Target: SnoaL-like domain-containing protein

Target sequence: MTDWPTVHENVVRQFRIAWESPAPHAWDGFLDDSVRFVQPMLRDGIGPALWWEEFARTQALLPDLRVEVLRWAGVKENVFIHIRFSATAGGRPLSWEAVDLLKLSPDGRLLFRESFFDSVPPATALLLRPRVWLRWWRSGVGPLTTRRRFLPPIHPTN

Starting binder: MTREDIEEMLQEAFDGLDDIVEPLLEAIKKSGENAPKLKRLLVETQLSIPGAAGDFYEKAVKIVE

Co-folded model of the target and the binder:
């Protein structure tokens, strides 16, 4: 019988710790090799290598991105974490909230993460800050509206 | 001209545009009941500019390289 409450607390602690010094590899001890990611503004896909690439894109756009855990709850293999993202873009604050759904193995490895948030407010803020547009383009973070449609998946279907 | 020169030129243009957009947005915030519609118009007006600028960059780099 899996002690899910202990697994949940350990996973949320690891989540907080990784976000204290965020880097592409900060989550490696936590990620299952088959982990699946689904999220707005970045590519969906499978594996830690996808995470490293998409996090690096995010960090290229928002080098000071940080996360505050506002609350969380878990039931068996599922954990929902309500978070606030904060960063600076063009010398001005940028913030939005999300809920992350984590699905866990019994030993607390991450099998699936979906992030739920409205991307319109952060995208609108970036659209109103032309100073950051070249950085935004170079990062590959969507959506510049038409660019999201044209970004291929990391493992494109033919 | 080099790729870096093109990037610097675009960054200078974007900095200048930001210097226009920021005070305009502040004026829109002070426009009372019309602020949400005017902000939406500003966003819509700018929606295609980053894409067009990216297309210009890619073509310009090919010309100079």
């Amino acid at each position: 019988m899996t002690d899910w409450p202990t697994v949940h607390e350990n996973v949320v602690r690891q989540f907080r710790i990784a976000w204290e010094s965020p880097a592409p590899h900060a989550w490696d001890g936590f990620l299952d090799d088959s982990v699946r990611f689904v999220q707005p503004m970045l590519r969906d896909g499978i594996g830690p290598a996808l995470w490293w690439e998409e996090f690096a894109r995010t960090q290229a756009l928002l080098p000071d991105l940080r996360v505050e855990v506002l609350r969380w709850a878990g039931v068996k293999e599922n954990v929902f974490i309500h978070i606030r993202f904060s960063a600076t873009a063009g010398g001005r604050p940028l913030s939005w909230e999300a809920v992350d759904l984590l699905k866990l193995s019994p030993d607390g490895r991450l099998l699936f993460r979906e992030s739920f948030f409205d991307s319109v407010p952060p995208a609108t803020a970036l659209l109103l800050r032309p100073r950051v547009w070249l950085r935004w383009w170079r990062s590959g973070v969507g959506p510049l509206t038409t660019r999201r449609r044209f970004l291929p998946p990391i493992h494109p279907t033919n | 001209m080099t790729r870096e020169d093109i990037e610097e030129m675009l960054q200078e243009a974007f900095d200048g545009l930001d210097d226009i957009v920021e005070p305009l947005l502040e004026a829109i915030k002070k426009s009372g009941e019309n602020a949400p519609k005017l902000k939406r118009l500003l966003v819509e007006t700018q929606l295609s500019i980053p894409g067009a600028a990216g297309d210009f960059y890619e073509k310009a780099v090919k010309i100079v390289e």

All structures and outcomes here are computed predictions, and none has been checked by experiment.

## Design 1: E33P

With E33P in place, the binder is predicted to outbind the starting design. Position 33 sits in the binder's loop between helices 1 and 2, and neither glutamate nor proline makes a lasting contact with the target. Elsewhere, binder P50 picks up a contact with target W136.

Proline restricts the backbone, so it may steady the loop and the helices it connects, though the contacts alone don't establish a cause. E33P is kept, and this design becomes the incumbent, the best so far, on which the next mutation is made.

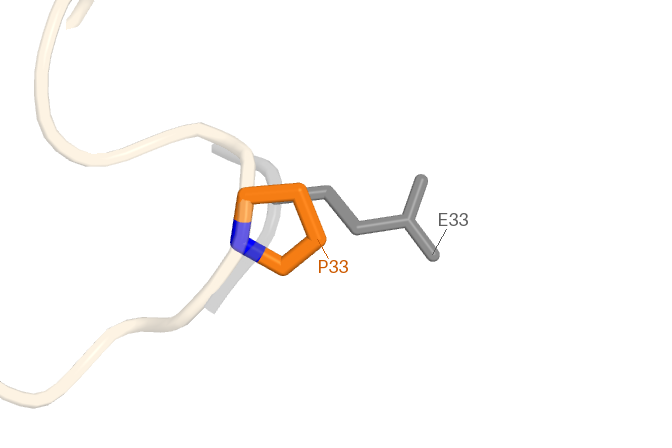
E33P, with the old side chain in gray and the new one in orange; target residues, blue in these close-ups, are too distant to appear here. Here and below, any dashes link polar atoms that lie close in one sampled model; the text counts only contacts that most of the models share.

## Design 2: Q46L

Against the target, the Q46L variant is predicted to perform far worse than the incumbent. Q46, on binder helix 2, lies against target W133 and hydrogen bonds to the backbone of target L127. With leucine there, the model cannot place the binder reliably, so there are no new contacts to read.

Leucine is similar in size, but its side chain cannot hydrogen bond. A plausible reading is that this version of the binder depends on that polar link to stay in position. Q46 stays.

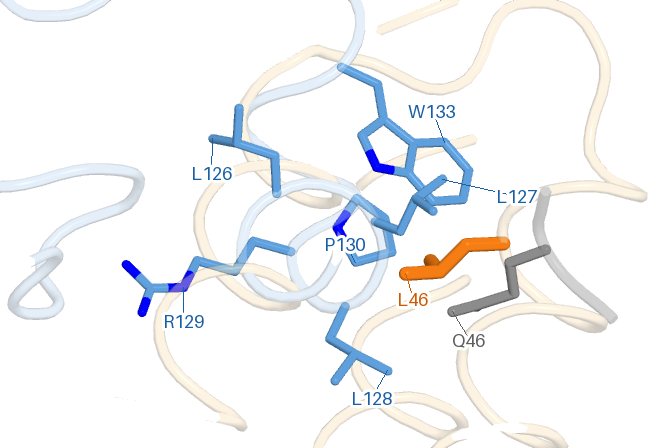
Q46L, with the variant laid onto the incumbent's pose, beside target residues L126 to P130 and W133.

## Design 3: D15T

In the D15T variant, the predicted hold on the target is much weaker. D15, on binder helix 1, forms a salt bridge with target R131, and the threonine version has no dependable binding pose.

Threonine removes the negative charge, and its branch at the beta carbon also makes it an awkward helix residue. Either could account for the drop, and the mutation is discarded.

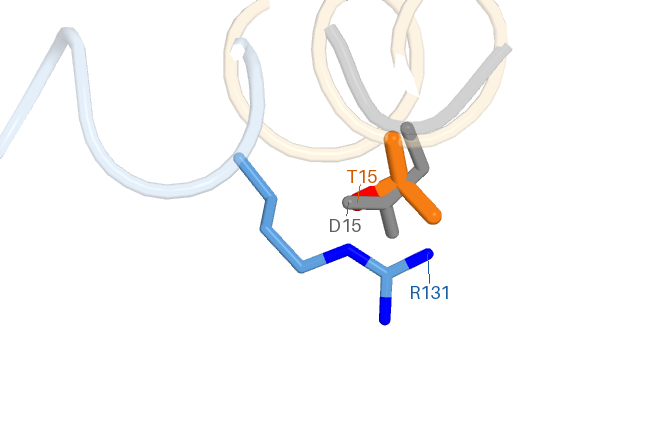
D15T next to target R131.

## Design 4: E58D

Following E58D, the binder is expected to bind more strongly. On helix 2, E58 simply rests against target W137. The shorter aspartate keeps that contact and adds a hydrogen bond, presumably because its carboxylate is better placed for the tryptophan's ring NH.

The surroundings shift too. The backbone of binder G54 hydrogen bonds to W137, and binder Y57 reaches target L134. On the other hand, binder V43 loses target T124, binder P50 loses target L127 and W136, and binder R3 comes near the like-charged target R138. Better engagement of W137 seems to outweigh these costs. E58D joins E33P in the incumbent.

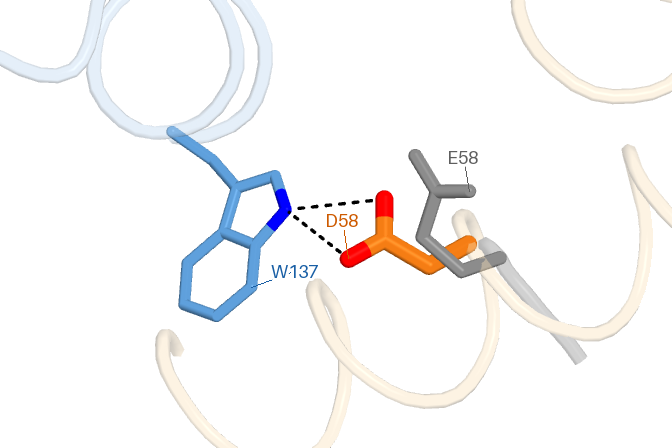
E58D beside target W137.

## Design 5: P50N

The modelled interaction of the P50N variant gains a great deal of strength over the incumbent. P50, within binder helix 2, touches only target W133. Asparagine nestles against target L127, W133 and W137, and hydrogen bonds to W137.

Binder F14 now also reaches W137, V43 regains target T124, and Q46 hydrogen bonds to the target's L127 backbone again. The binder gives up the contacts of V21 with target P130 and Y57 with target R138, along with G54's hydrogen bond to W137.

Two effects probably combine. Asparagine offers a small polar group that suits the edge of a tryptophan, and removing proline restores a backbone NH that a helix normally needs. P50N is carried forward.

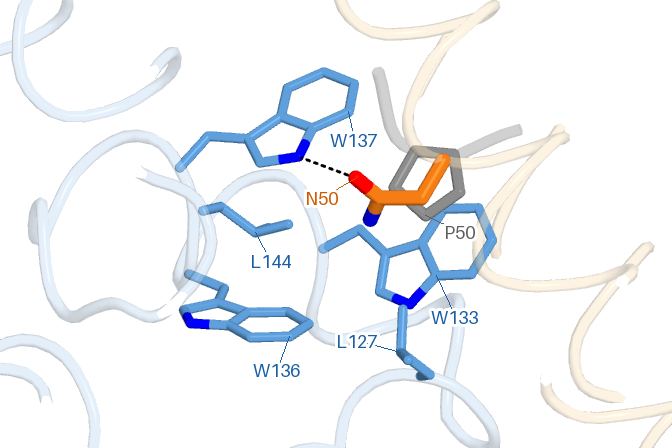
P50N among target L127, W133, W136, W137 and L144.

## Design 6: Y57L

With Y57L in place, the binder appears to match the incumbent in predicted binding. The tyrosine, on helix 2, spans target L134 and W137, while the smaller leucine touches only W137. Binder D58 also gains a salt bridge with target R149.

That may offset the lost contact, or the reach to L134 may matter little. An aromatic ring doesn't seem essential here, but with no gain, Y57 stays.

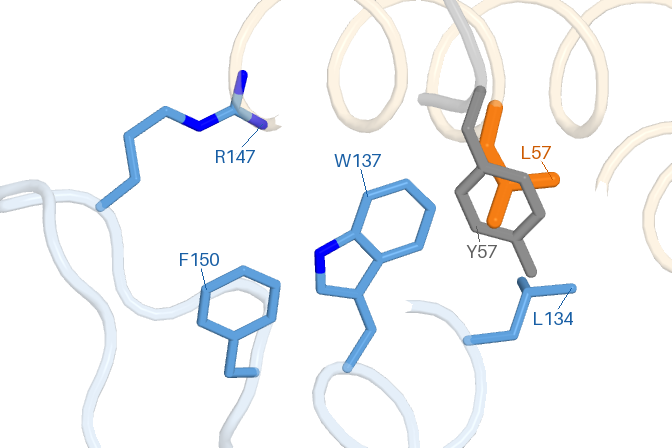
Y57L with target L134, W137, R147 and F150.

## Design 7: L25V

The L25V variant performs on par with the incumbent in the prediction. L25, on binder helix 1, leans on target L128, and valine does the same. The shorter hydrophobic side chain apparently still covers enough of its partner. The incumbent is unchanged.

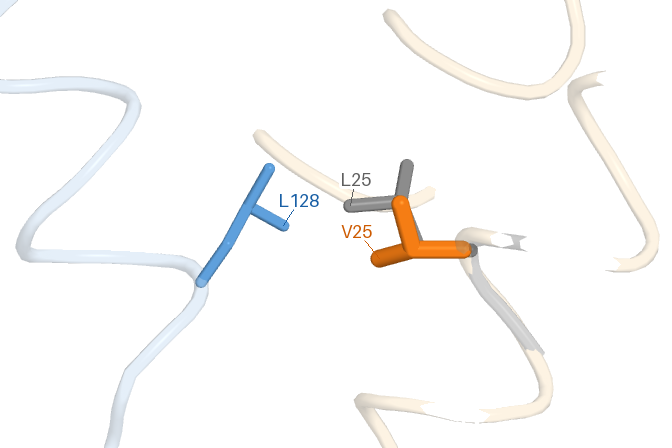
L25V beside target L128.

## Design 8: D18Y

In the D18Y variant, the computed grip on the target is far weaker. D18, on binder helix 1, forms salt bridges with target R92 and R131, fits against target R129, P130 and R131, and hydrogen bonds to the R131 backbone. With tyrosine, no trustworthy pose emerges.

A small carboxylate suits this spot because it can pair with arginines while accepting a backbone hydrogen bond. Tyrosine is neutral and much bulkier, so it likely breaks the network and may crowd the site as well. D18 is retained.

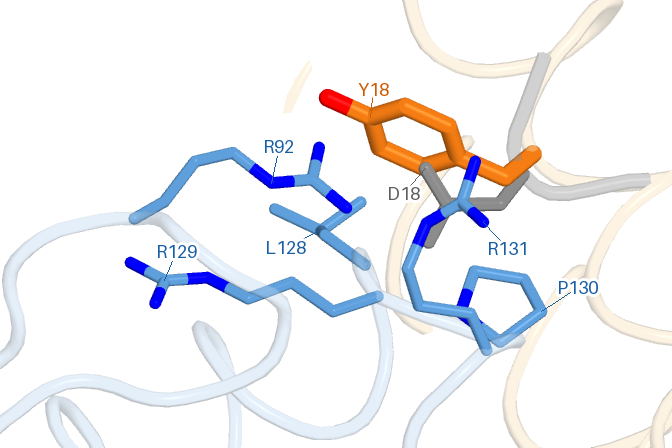
D18Y, with the variant superimposed on the incumbent's pose, near target R92, L128, R129, P130 and R131.

## Design 9: L25F

Following L25F, the binder is predicted to bind about as strongly as before. Phenylalanine meets target L128, just as leucine does, and finds no further partner.

Since valine, leucine and phenylalanine all fare alike, this helix 1 position seems to have room for hydrophobic side chains of different sizes without rewarding extra bulk. L25 stays.

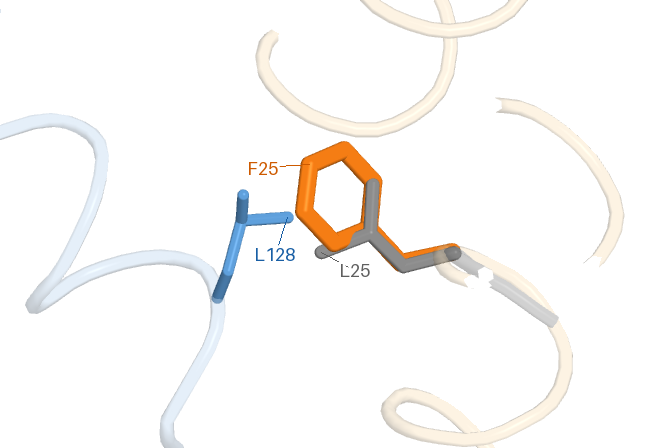
L25F beside target L128.

## Design 10: E22N

The modelled interaction of the E22N variant keeps the incumbent's strength. E22, on binder helix 1, forms a salt bridge with R92 on a target strand. Asparagine lies against the same arginine and hydrogen bonds to it.

A neutral polar partner seems sufficient, perhaps because binder D18 already offers R92 a negative charge. The mutation is not adopted.

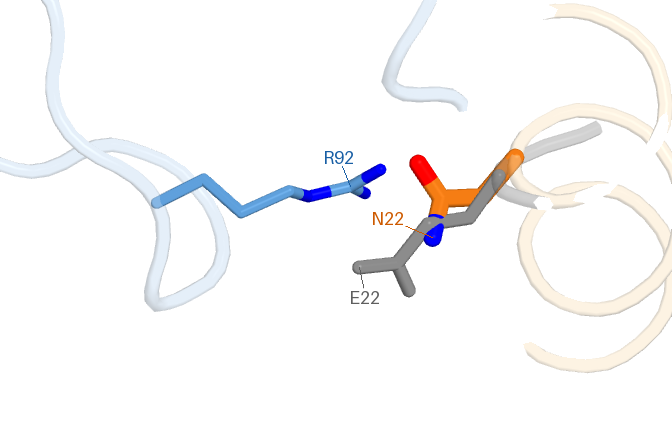
E22N next to target R92.

## Design 11: Q46L

With Q46L in place, now on a binder that also carries E58D and P50N, predicted binding matches the incumbent. Glutamine contacts target L127 and W133 and hydrogen bonds to the L127 backbone. Leucine gives up that bond and sits against target L128 and W133. Binder E22 also loses its salt bridge with target R92.

The same mutation is very costly in design 2. The likely difference is that helix 2 now has other support, including N50's contacts with L127 and W137, although this comparison cannot separate the roles of P50N and E58D. How much a hydrogen bond matters can depend on what else holds the interface together. The incumbent keeps Q46.

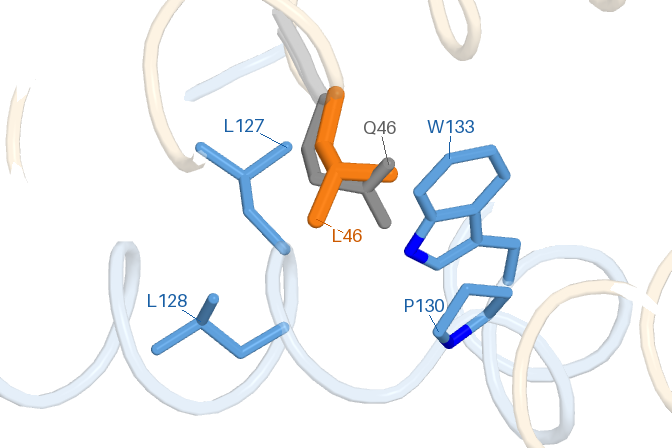
Q46L with target L127, L128, P130 and W133.

## Design 12: D15P

Against the target, the D15P variant is computed to do far worse than the incumbent. The model finds no convincing placement for a binder with proline in place of the aspartate that pairs with target R131.

Like threonine, proline removes the charge, and it is even harder to accommodate in the middle of helix 1. Both results argue for keeping D15, but neither distinguishes loss of the salt bridge from damage to the helix. The mutation is dropped.

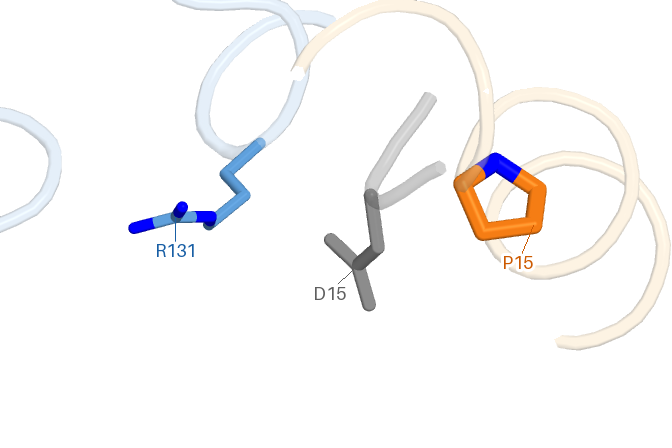
D15P next to target R131.

## Design 13: E7A

In the E7A variant, the predicted hold on the target is essentially unchanged. E7, early in binder helix 1, contacts target L134 and forms a salt bridge with target R138. Alanine only grazes them.

This salt bridge near the edge of the interface may be worth little, as is common when water competes for both charges. Alanine's liking for helices could also compensate. E7 remains.

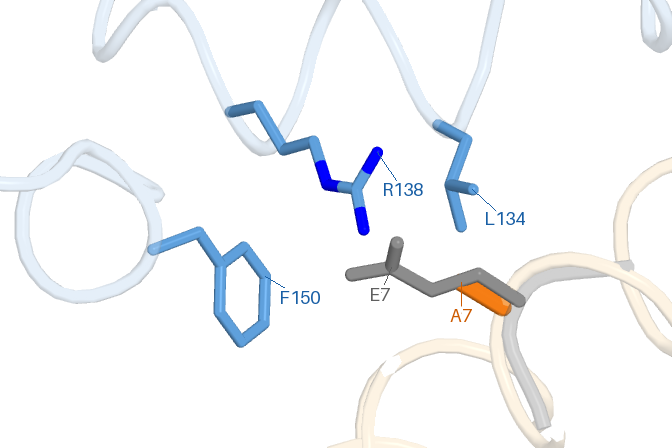
E7A with target L134, R138 and F150.

## Design 14: Q11E

Following Q11E, the binder is expected to bind about as well as before. Q11, on helix 1, hydrogen bonds to the backbone of target R131. Glutamate loses that bond and rests against target L134 instead.

The carboxylate lacks glutamine's donor group, which could explain the switch. The exchange seems even, and the added negative charge brings no salt bridge with R131. Q11 is kept.

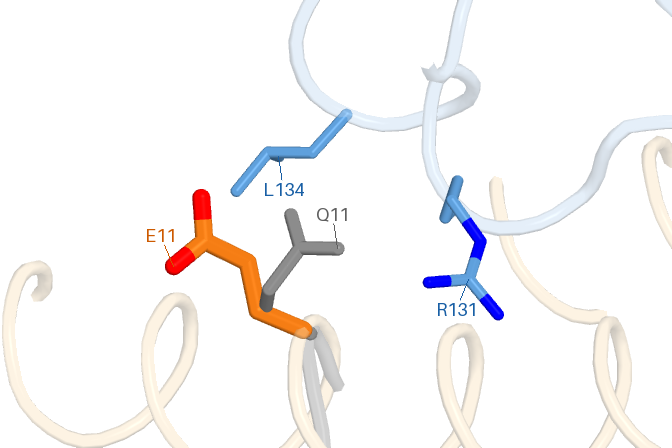
Q11E near target R131 and L134.

## Design 15: R3Q

The R3Q variant's modelled interaction is about as strong as the incumbent's. Neither side chain at this position, at the start of binder helix 1, makes a persistent contact with the target.

Removing the positive charge might seem useful given its approach to target R138 in design 4, but that proximity is absent in the incumbent, so there is probably little repulsion to relieve. R3 stays.

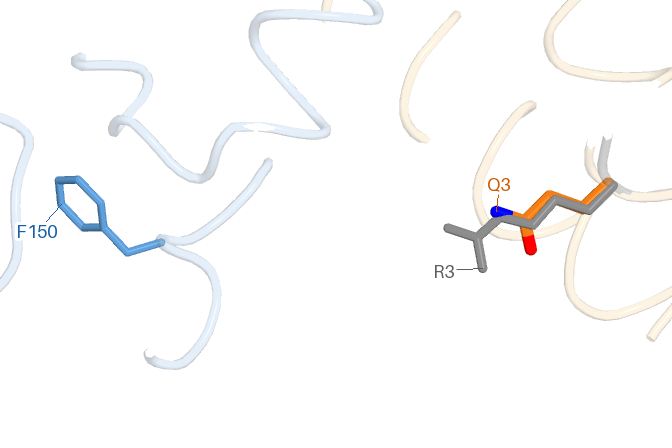
R3Q near target F150.

## Design 16: D19E

With D19E in place, the binder appears to equal the incumbent in predicted binding. D19, on helix 1, forms a salt bridge with target R131, whereas the longer glutamate only brushes it.

Binder D15 and D18 also pair with that arginine, which probably makes D19's salt bridge dispensable. The mutation is not carried forward.

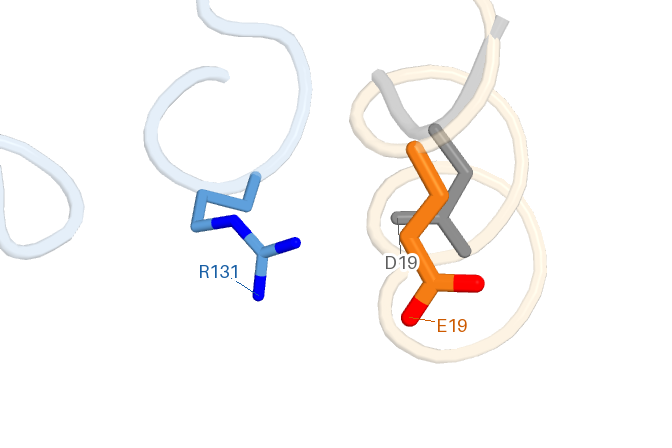
D19E next to target R131.

## What the predictions favor

The best design overall is design 5, which carries E33P, E58D and P50N. It has a confidently modelled interface and is predicted to bind far better than the starting binder.

Final binder: MTREDIEEMLQEAFDGLDDIVEPLLEAIKKSGPNAPKLKRLLVETQLSINGAAGDFYDKAVKIVE

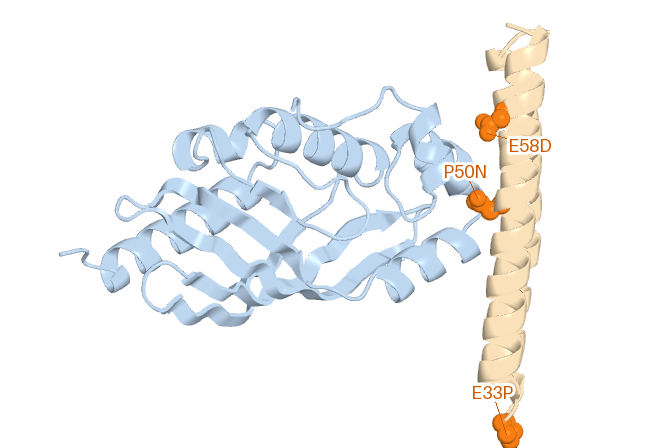
The final complex, with the target in pale blue, the binder in pale orange and the side chains changed by E33P, P50N and E58D as orange spheres.

The predictions favor a binder that combines acidic residues facing target R92 and R131 with a mostly hydrophobic surface over target L127, L128, P130, W133 and W137. On binder helix 1, the positions most sensitive to the mutations tried are 15 and 18, and aspartate is favored at both. Avoid a bulky neutral residue at 18, and uncharged, poor helix formers at 15.

On helix 2, the predictions favor small polar side chains near target W137. Asparagine in place of proline at 50 gives the largest gain, fitting against L127 and both tryptophans while hydrogen bonding to W137. Aspartate at 58 helps when introduced, although it has no steady target contact in the final model. Glutamine is the safer choice at 46, since leucine is tolerated only in the improved binder. Proline is favored at loop position 33, away from the target.

Binder F14, L17, V21, L42, V43, L47, I49 and A53 supply much of the modelled hydrophobic contact, but none is mutated here, so their individual importance is untested. Positions 25 and 57 accept the other hydrophobic residues tried, and the mutations at 3, 7, 11, 19 and 22 make little predicted difference. Those are the places with the most apparent freedom, provided the aspartates at 15 and 18 and the contacts around the target's tryptophans are preserved.